The target is 6-carboxy-5,6,7,8-tetrahydropterin synthase from Pseudovibrio.

Target sequence: MYSVEISNHIMIAHSLKGEVFGPASQLHGLTAHVHVAIYAEELDENGIVIDIGNALDVLAEILHPFNYKNLDDLPQFRGRNTTVDFLCSYIYQRVCDAAYLHKLGREPGELSKVRVSISENPNARASYEAPLTASEAHE

Starting minibinder sequence: VQYYKIKDMTEEEYENYANVIAVRLANQLFGYGQAPLDRAKAFLDGLTDDQLEELFRMVNDELPTQDIYDFYQKYR

In silico complex, binder last:
Amino acid sequence: MYSVEISNHIMIAHSLKGEVFGPASQLHGLTAHVHVAIYAEELDENGIVIDIGNALDVLAEILHPFNYKNLDDLPQFRGRNTTVDFLCSYIYQRVCDAAYLHKLGREPGELSKVRVSISENPNARASYEAPLTASEAHE
Amino acid sequence: VQYYKIKDMTEEEYENYANVIAVRLANQLFGYGQAPLDRAKAFLDGLTDDQLEELFRMVNDELPTQDIYDFYQKYR
């Protein structure tokens, strides 16, 4: 299947709960490099998966609330351990929501899946990948 | 992502930016915890806007710890 991948980065601070995290259990800062791949079985009438400009704008909008924030202070993450693994799935759902709000410039039914990847350094990357899914929003 | 000029920031944007930069600076140069963070914040408070913008660019560009340390030594 075809894909378009776009990227951006955020600068955050957070602390991670659990003895397994060692020093990361204390407040620390990092730059998170976020990659979003959007997949389709077929190209559209313009011969593309999606408009890259729209995808970049969507990602920037999704990341804006986190950028230059201490994630420990954000209410949407209250009670959550903000691991890069968790953030992948959170951003994945925000991309899916944007697709169902028609912000990607292509109908979500024409797209097959989304993969979100986050790295803090060049040697390791966490990912979440799933078919497009509407969120169960009710507030 | 974007290089920010301090003159273009709201007060809230500046505070958010400076707080995260202070945590990052403390981790790279001084360690973890409140004392390292207080040391980093005190250093930032002593910088001019031009020096702050240089430091912000260096951290945003992910320059090595040695470059950040050299900046700290120059302006401390």

All structures and binding effects described here are computed predictions, not measurements.

## Histidine at 27

Binder N27, in helix 1, rests against target H28 and hydrogen-bonds to the backbone of target G29. What does N27H do?

Predicted affinity decreases, so the starting design remains the incumbent, the best so far. No reliable pose emerges, but the bulkier ring may fit poorly so near the target backbone.

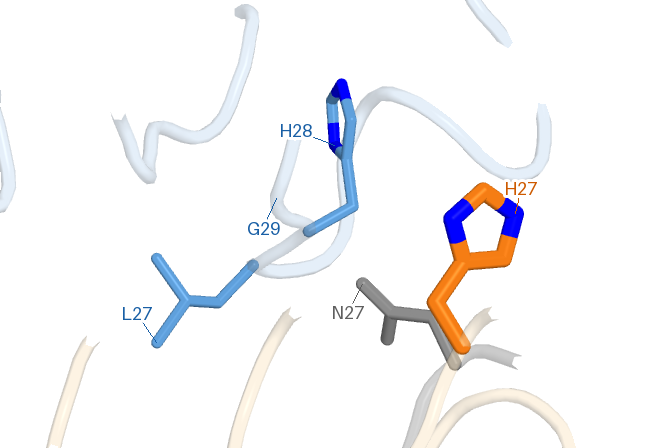
N27H is shown beside target L27, H28 and G29, with the old side chain gray, the new one orange and target residues blue. Each close-up shows one of several predicted models, with close polar atoms joined by dashes; the text counts only contacts that most of the models share.

## Serine at 21, proline at 24

Binder I21 touches target M11, and binder R24 hydrogen-bonds to target T31. How does I21S/R24P fare?

It ranks far lower and cannot be placed with confidence. Proline probably distorts helix 1 while serine removes hydrophobic surface, though their effects are not separated.

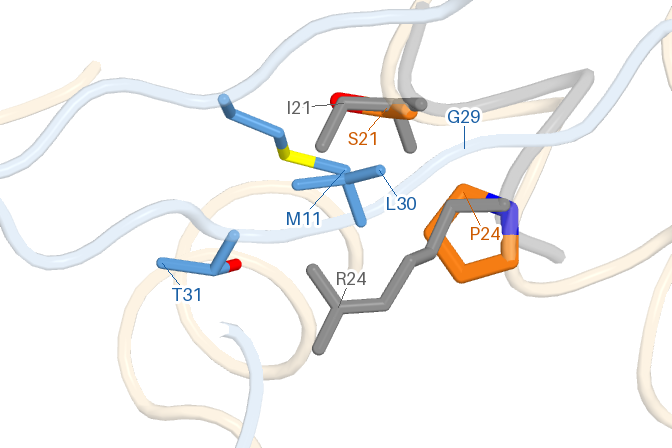
I21S/R24P is shown with target M11, G29, L30 and T31.

## Glutamines at 33 and 62

In the binder's loops, G33 grazes target Q26, while E62 lies against target T31 and H33, hydrogen-bonding to the latter. What comes of G33Q/E62Q?

The design ranks lower, and its pose is uncertain. Losing either glycine's flexibility or glutamate's charge could be responsible.

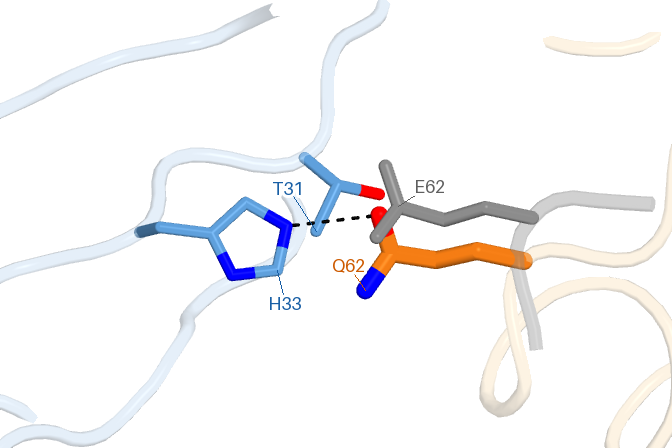
E62Q appears beside target T31 and H33.

## Aspartate at 24

What if R24D reverses the charge of the binder arginine that hydrogen-bonds to target T31?

Predicted affinity is about the same, and the incumbent stays. Binder D24 leans on target M11 instead, while target Y68 gains contact with binder I21 and loses its hydrogen bond to binder Y17. The arginine's bond seems dispensable here, perhaps because the new packing compensates.

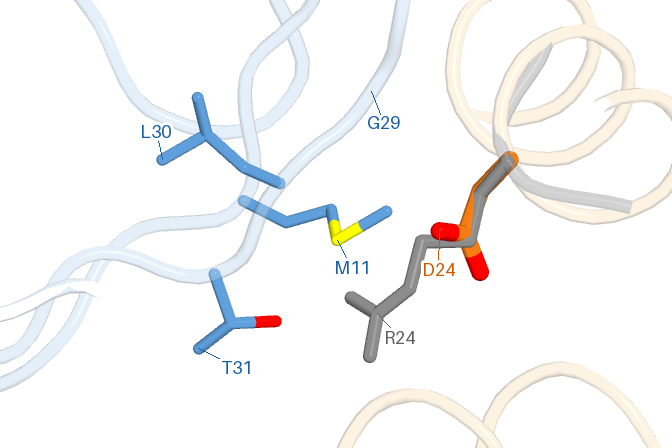
R24D is drawn with target M11, G29, L30 and T31.

## Alanine at 17, glutamate at 20

Binder Y17 touches and hydrogen-bonds to target Y68, and binder V20 nestles among target M11, I12, Y68 and K69. Where does Y17A/V20E rank?

Far lower, with no dependable pose. The pair removes an aromatic ring and puts a charge into a largely hydrophobic patch, and either could be costly.

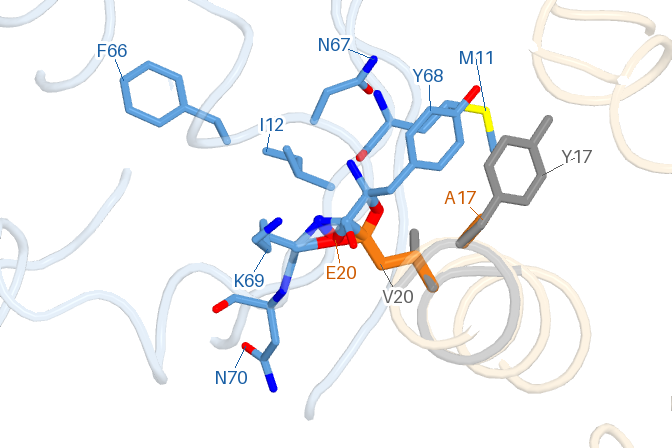
Y17A/V20E is shown with target residues including M11, I12, Y68 and K69.

## Glycines at 1 and 56

Binder V1 touches target H9, whereas binder F56, in helix 3, makes no lasting target contact. What follows from V1G/F56G?

Predicted affinity increases, and this design becomes the incumbent. Binder G1 has no steady partner and G56 only brushes target M11. Elsewhere, binder Q2 meets target H9, binder R24 meets target G29, and binder Y4 hydrogen-bonds to target N67, although binder Y17 loses its bond to target Y68. Removing bulk may let the binder settle differently, but neither swap can be credited alone.

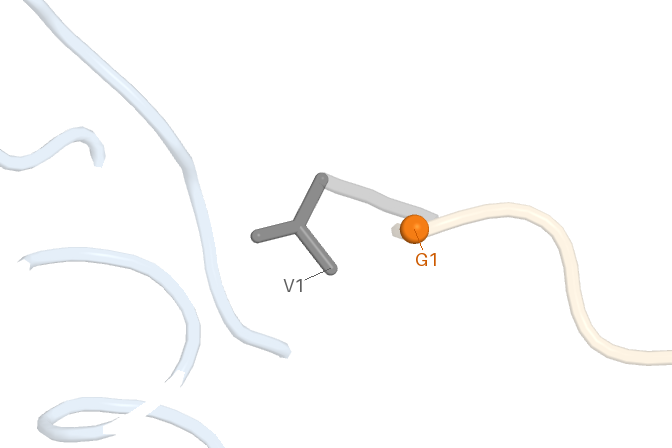
V1G is shown with the old binder laid onto the new pose and no target residue near enough to draw.

## Aspartate at 60

Binder N60, in helix 3, hydrogen-bonds to target H9 and, through its own backbone, to target T31. Does N60D change the ranking?

Not appreciably, so it is not kept. Binder D60 retains the bond to target H9 and touches M11, but lacks the T31 bond. Aspartate's similar shape probably lets it stand in for asparagine.

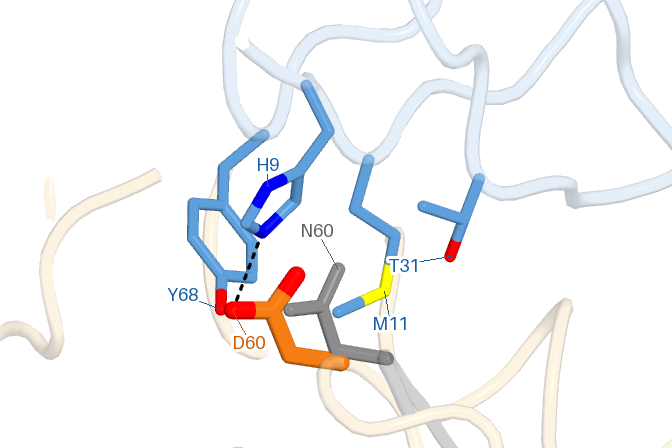
N60D appears with target H9, M11, T31 and Y68.

## Glutamate at 2

Binder Q2, in the N-terminal loop, touches and hydrogen-bonds to target H9. What is the effect of Q2E?

The design ranks level with the incumbent, which stays. Binder E2 merely skims target N67 and Y68, but the backbone of binder G1 now bonds to target N8 and H9, possibly offsetting the loss.

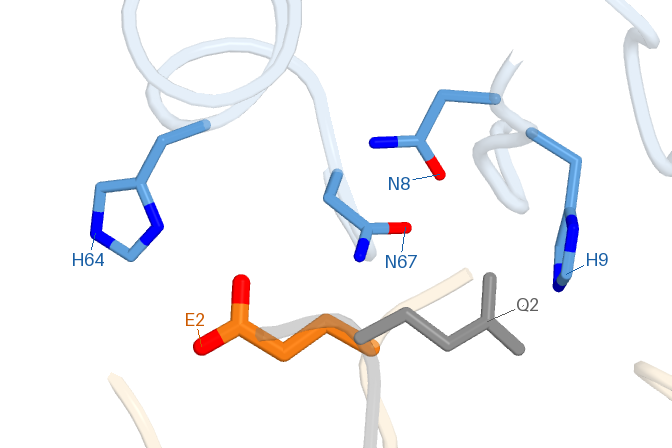
Q2E is drawn with target N8, H9, H64 and N67.

## Glutamine at 32, leucine at 62

Binder loop residue Y32 lies across target P23, Q26 and H28, while binder E62 touches target T31 and hydrogen-bonds to H33. How does Y32Q/E62L compare?

Predicted affinity decreases sharply, and no trustworthy pose remains. Glutamine lacks the ring's broad surface and leucine's side chain cannot hydrogen-bond, so both swaps may contribute.

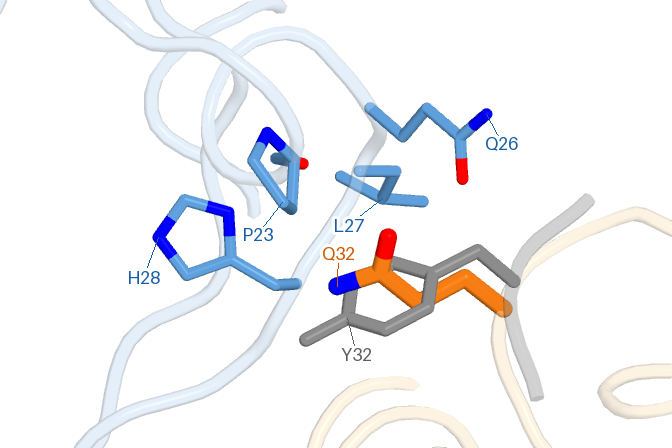
Y32Q is shown beside target P23, Q26, L27 and H28.

## Methionine at 59

Binder V59 contacts target M11 from helix 3. What happens with V59M?

It ranks higher and is carried forward. Binder M59 still meets target M11, and binder V20 adds target A13. Binder N60 now rests on target H9 without bonding to it, and bonds to target T31 through its side chain instead of its backbone. The longer, flexible methionine plausibly fits the hydrophobic surface more closely.

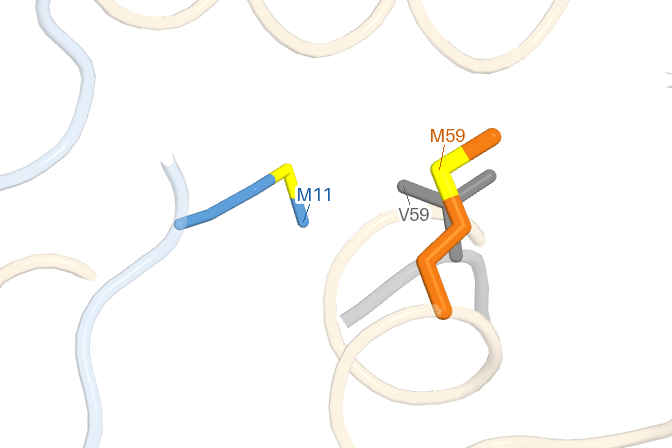
V59M appears next to target M11.

## Glutamate at 4, leucine at 20

Binder Y4 leans on target Y68, and binder V20 sits among target M11, I12, A13, Y68 and K69. What does Y4E/V20L bring?

Predicted affinity is essentially unchanged, and the incumbent holds. Both new residues keep those same partners, suggesting that the patch has room for a slightly larger aliphatic side chain.

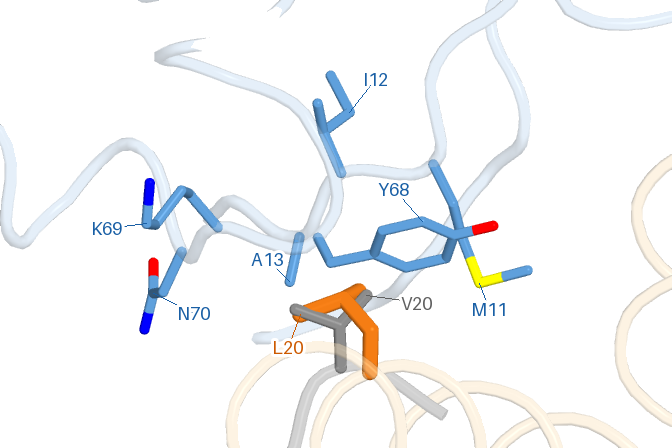
V20L is shown with target residues including M11, I12, A13, Y68 and K69.

## Asparagine at 20

How does V20N fare in that same spot, where the binder's valine touches target M11, I12, A13, Y68 and K69?

This design ranks far lower. Binder N20 hydrogen-bonds to the backbone of target M11 but packs only against Y68, and binder I21 and M59 both lose target M11. A hydrogen bond apparently cannot repay the lost hydrophobic packing.

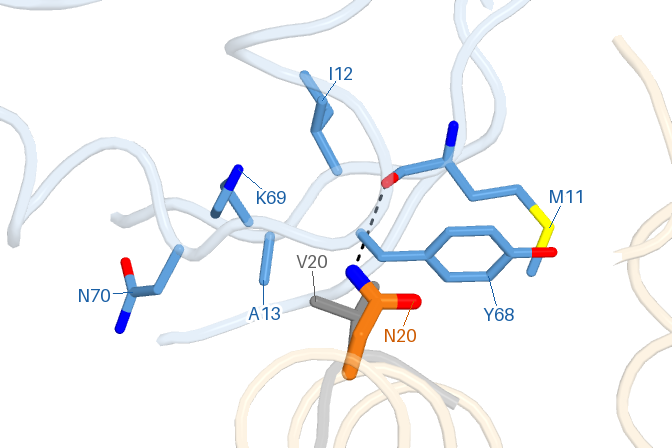
V20N is drawn with target residues including M11, I12, A13, Y68 and K69.

## Glutamine at 21

Binder I21 presses on target M11 from helix 1. Where does I21Q leave the design?

It ranks lower than the incumbent. Binder Q21 leaves target M11 and scarcely reaches Y68. Contacts gained by the binder's loops do not make up the difference, which suggests that position 21 is better filled by a nonpolar side chain.

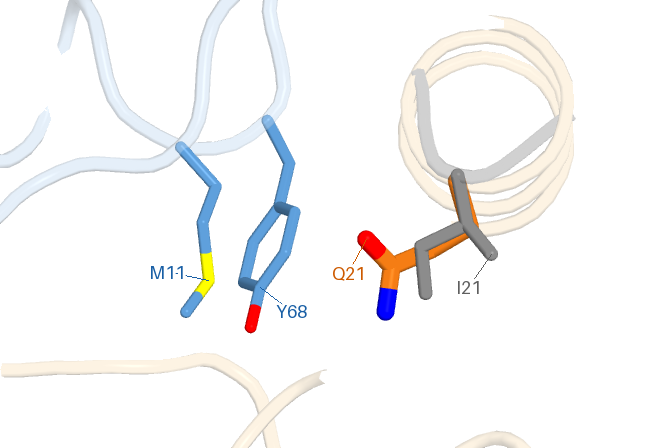
I21Q appears with target M11 and Y68.

## Threonine at 27

Binder N27 still touches target H28 and hydrogen-bonds to the backbone of target G29. What does N27T do?

Predicted affinity increases, making this the new incumbent. Binder T27 keeps both interactions, while hydrogen bonds form from binder Y4 to target N67 and from the backbone of binder N60 to target H33. Compact threonine may fit more neatly, though the unchanged local contacts do not explain the gain.

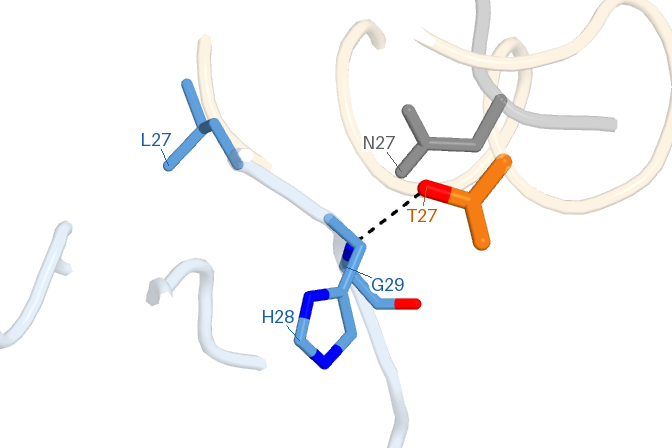
N27T is shown beside target L27, H28 and G29.

## Proline at 2, asparagine at 27

The backbone of binder Q2 hydrogen-bonds to target N8 and H9, and binder T27 engages target H28 and G29. How does Q2P/T27N rank?

It ranks lower. Binder N27 keeps the threonine's contacts, but P2 has no lasting partner and binder Y3 loses target H9. Proline lacks a backbone NH, which may loosen this loop, yet undoing the favorable N27T swap could itself explain the decline.

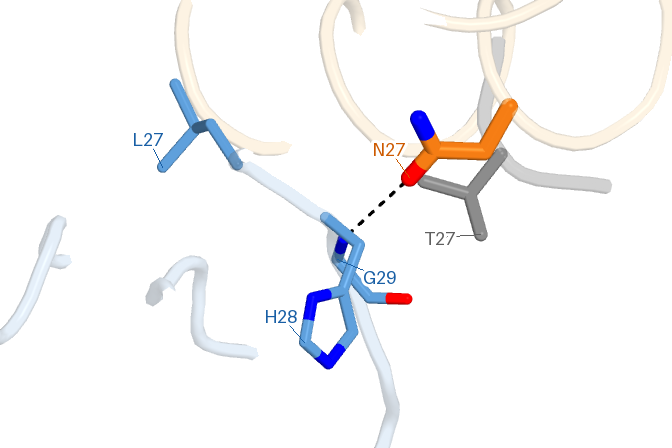
T27N is drawn with target L27, H28 and G29.

## Phenylalanine at 2, glutamate at 23

Binder Q2 bonds through its backbone to target N8 and H9, while binder V23, in helix 1, touches target A13, L27 and H28. What results from Q2F/V23E?

A decrease in predicted affinity. Binder F2 moves to target A60, L63 and N67, and binder E23 keeps target A13 and L27 but loses H28. The cause could be the missing backbone bonds, a charge against nonpolar residues, or both.

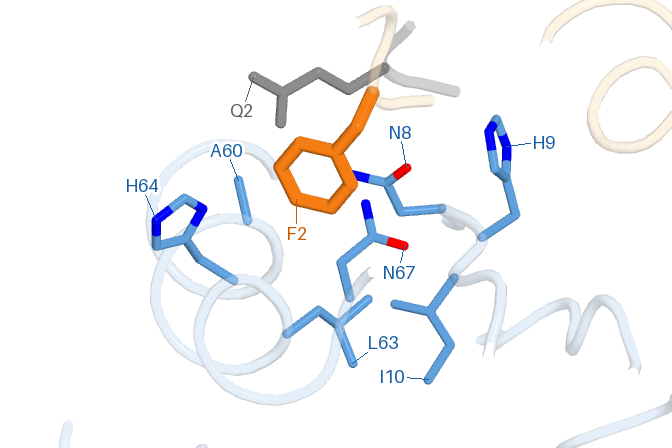
Q2F appears with target residues including N8, H9, A60, L63 and N67.

## Tryptophan at 20, histidine at 62

Binder V20 contacts target M11, I12, Y68 and K69, and binder E62 touches and hydrogen-bonds to target H33. What about V20W/E62H?

The pair ranks far lower. Binder W20 bonds to the backbone of target I12 but loses K69, binder H62 shifts from target H33 to T31, and binder I21 loses target M11. Tryptophan may crowd the patch, though the histidine could share the blame.

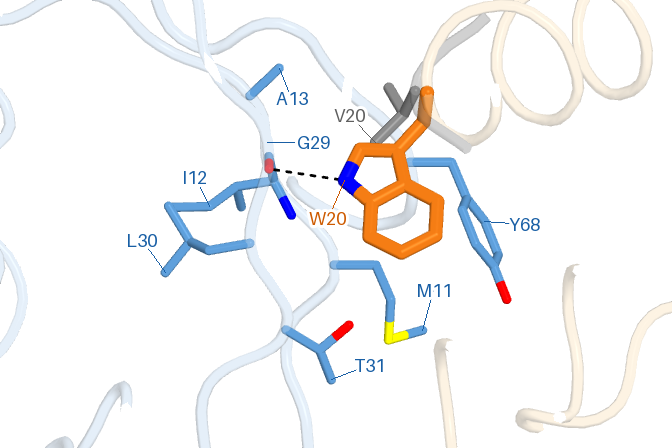
V20W is shown with target residues including M11, I12, A13 and Y68.

## Serine at 4, leucine at 24

Binder Y4 hydrogen-bonds to target H64 and N67 and leans on Y68. Binder R24 runs along target M11, G29 and L30 and bonds to T31. How does Y4S/R24L compare?

Predicted affinity decreases. Binder S4 has no steady contact, while L24 preserves the packing without the hydrogen bond. Since R24D gave up that bond at no evident cost, losing the tyrosine may matter more, but this is not isolated.

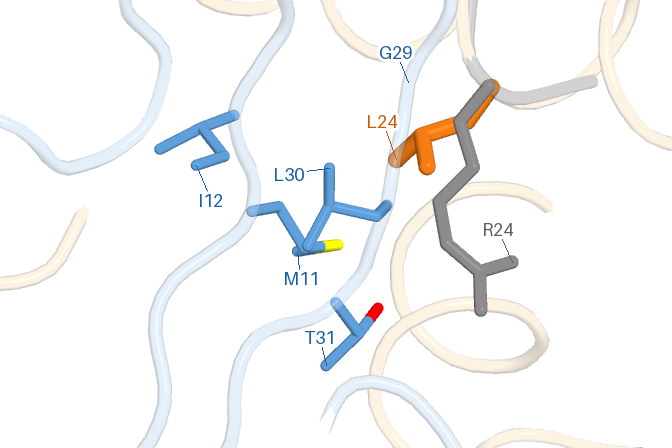
R24L is drawn with target M11, I12, G29, L30 and T31.

## Tyrosine at 2, serine at 24

With binder Q2 bonded through its backbone to target N8 and H9, and binder R24 spanning target M11, G29, L30 and T31, what does Q2Y/R24S do?

It ranks far lower. Binder Y2 only grazes target H64, and binder S24 hardly reaches target M11, I12, G29 and L30. Binder Y3 and I21 also lose target H9 and M11, respectively, so the loop and helix probably loosen together.

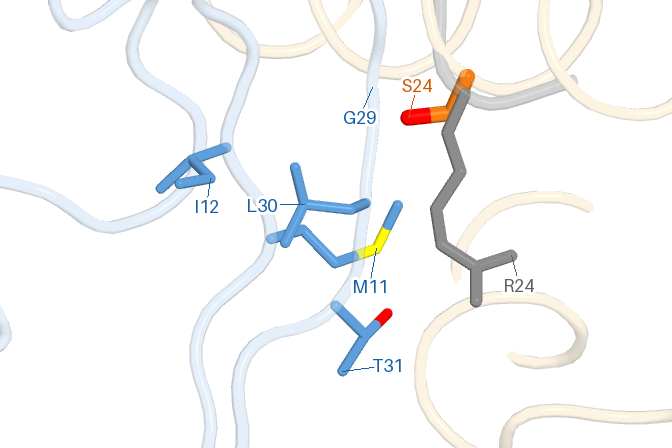
R24S appears with target M11, I12, G29, L30 and T31.

## The final design

Which design ranks highest overall?

The last incumbent, carrying V1G/N27T/F56G/V59M, ranks far higher than the start and has a confidently predicted interface.

Final sequence: GQYYKIKDMTEEEYENYANVIAVRLATQLFGYGQAPLDRAKAFLDGLTDDQLEELGRMMNDELPTQDIYDFYQKYR

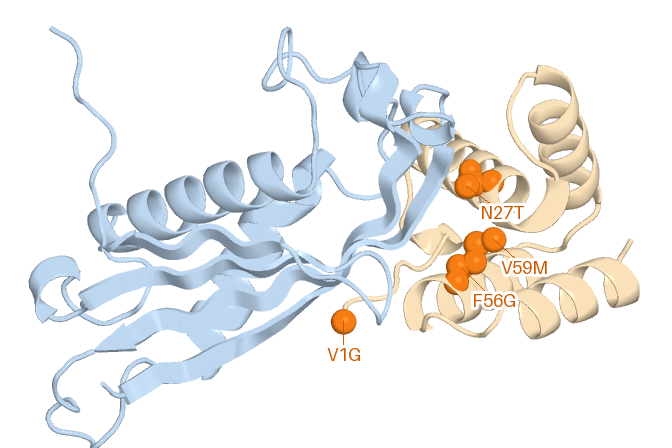
The whole final complex shows the target in pale blue, the binder in pale orange and side chains that differ from the start as orange spheres.

## The target's preferences

What does this target want from a binder?

The predictions favor hydrophobic packing around target M11 and Y68, supplied by valine or perhaps leucine at binder position 20, isoleucine at 21 and methionine at 59. They also favor threonine at binder position 27, against target H28 and the G29 backbone.

Paired swaps give less direct support for keeping binder Y17 on target Y68, binder V23 and Y32 around target H28, and binder E62 bonded to target H33. In the final model, the backbone of binder Q2 holds target N8 and H9, and binder Y4 reaches target H64, N67 and Y68. Acidic residues are tolerated at binder positions 2, 4, 24 and 60 in the designs tried, without predicted gain.

The predictions disfavor polar side chains at binder positions 20 and 21, and histidine at 27. Paired swaps also caution against proline in helix 1, tryptophan at 20, glutamate at 23, serine at 4 or 24, and proline or aromatic rings at 2.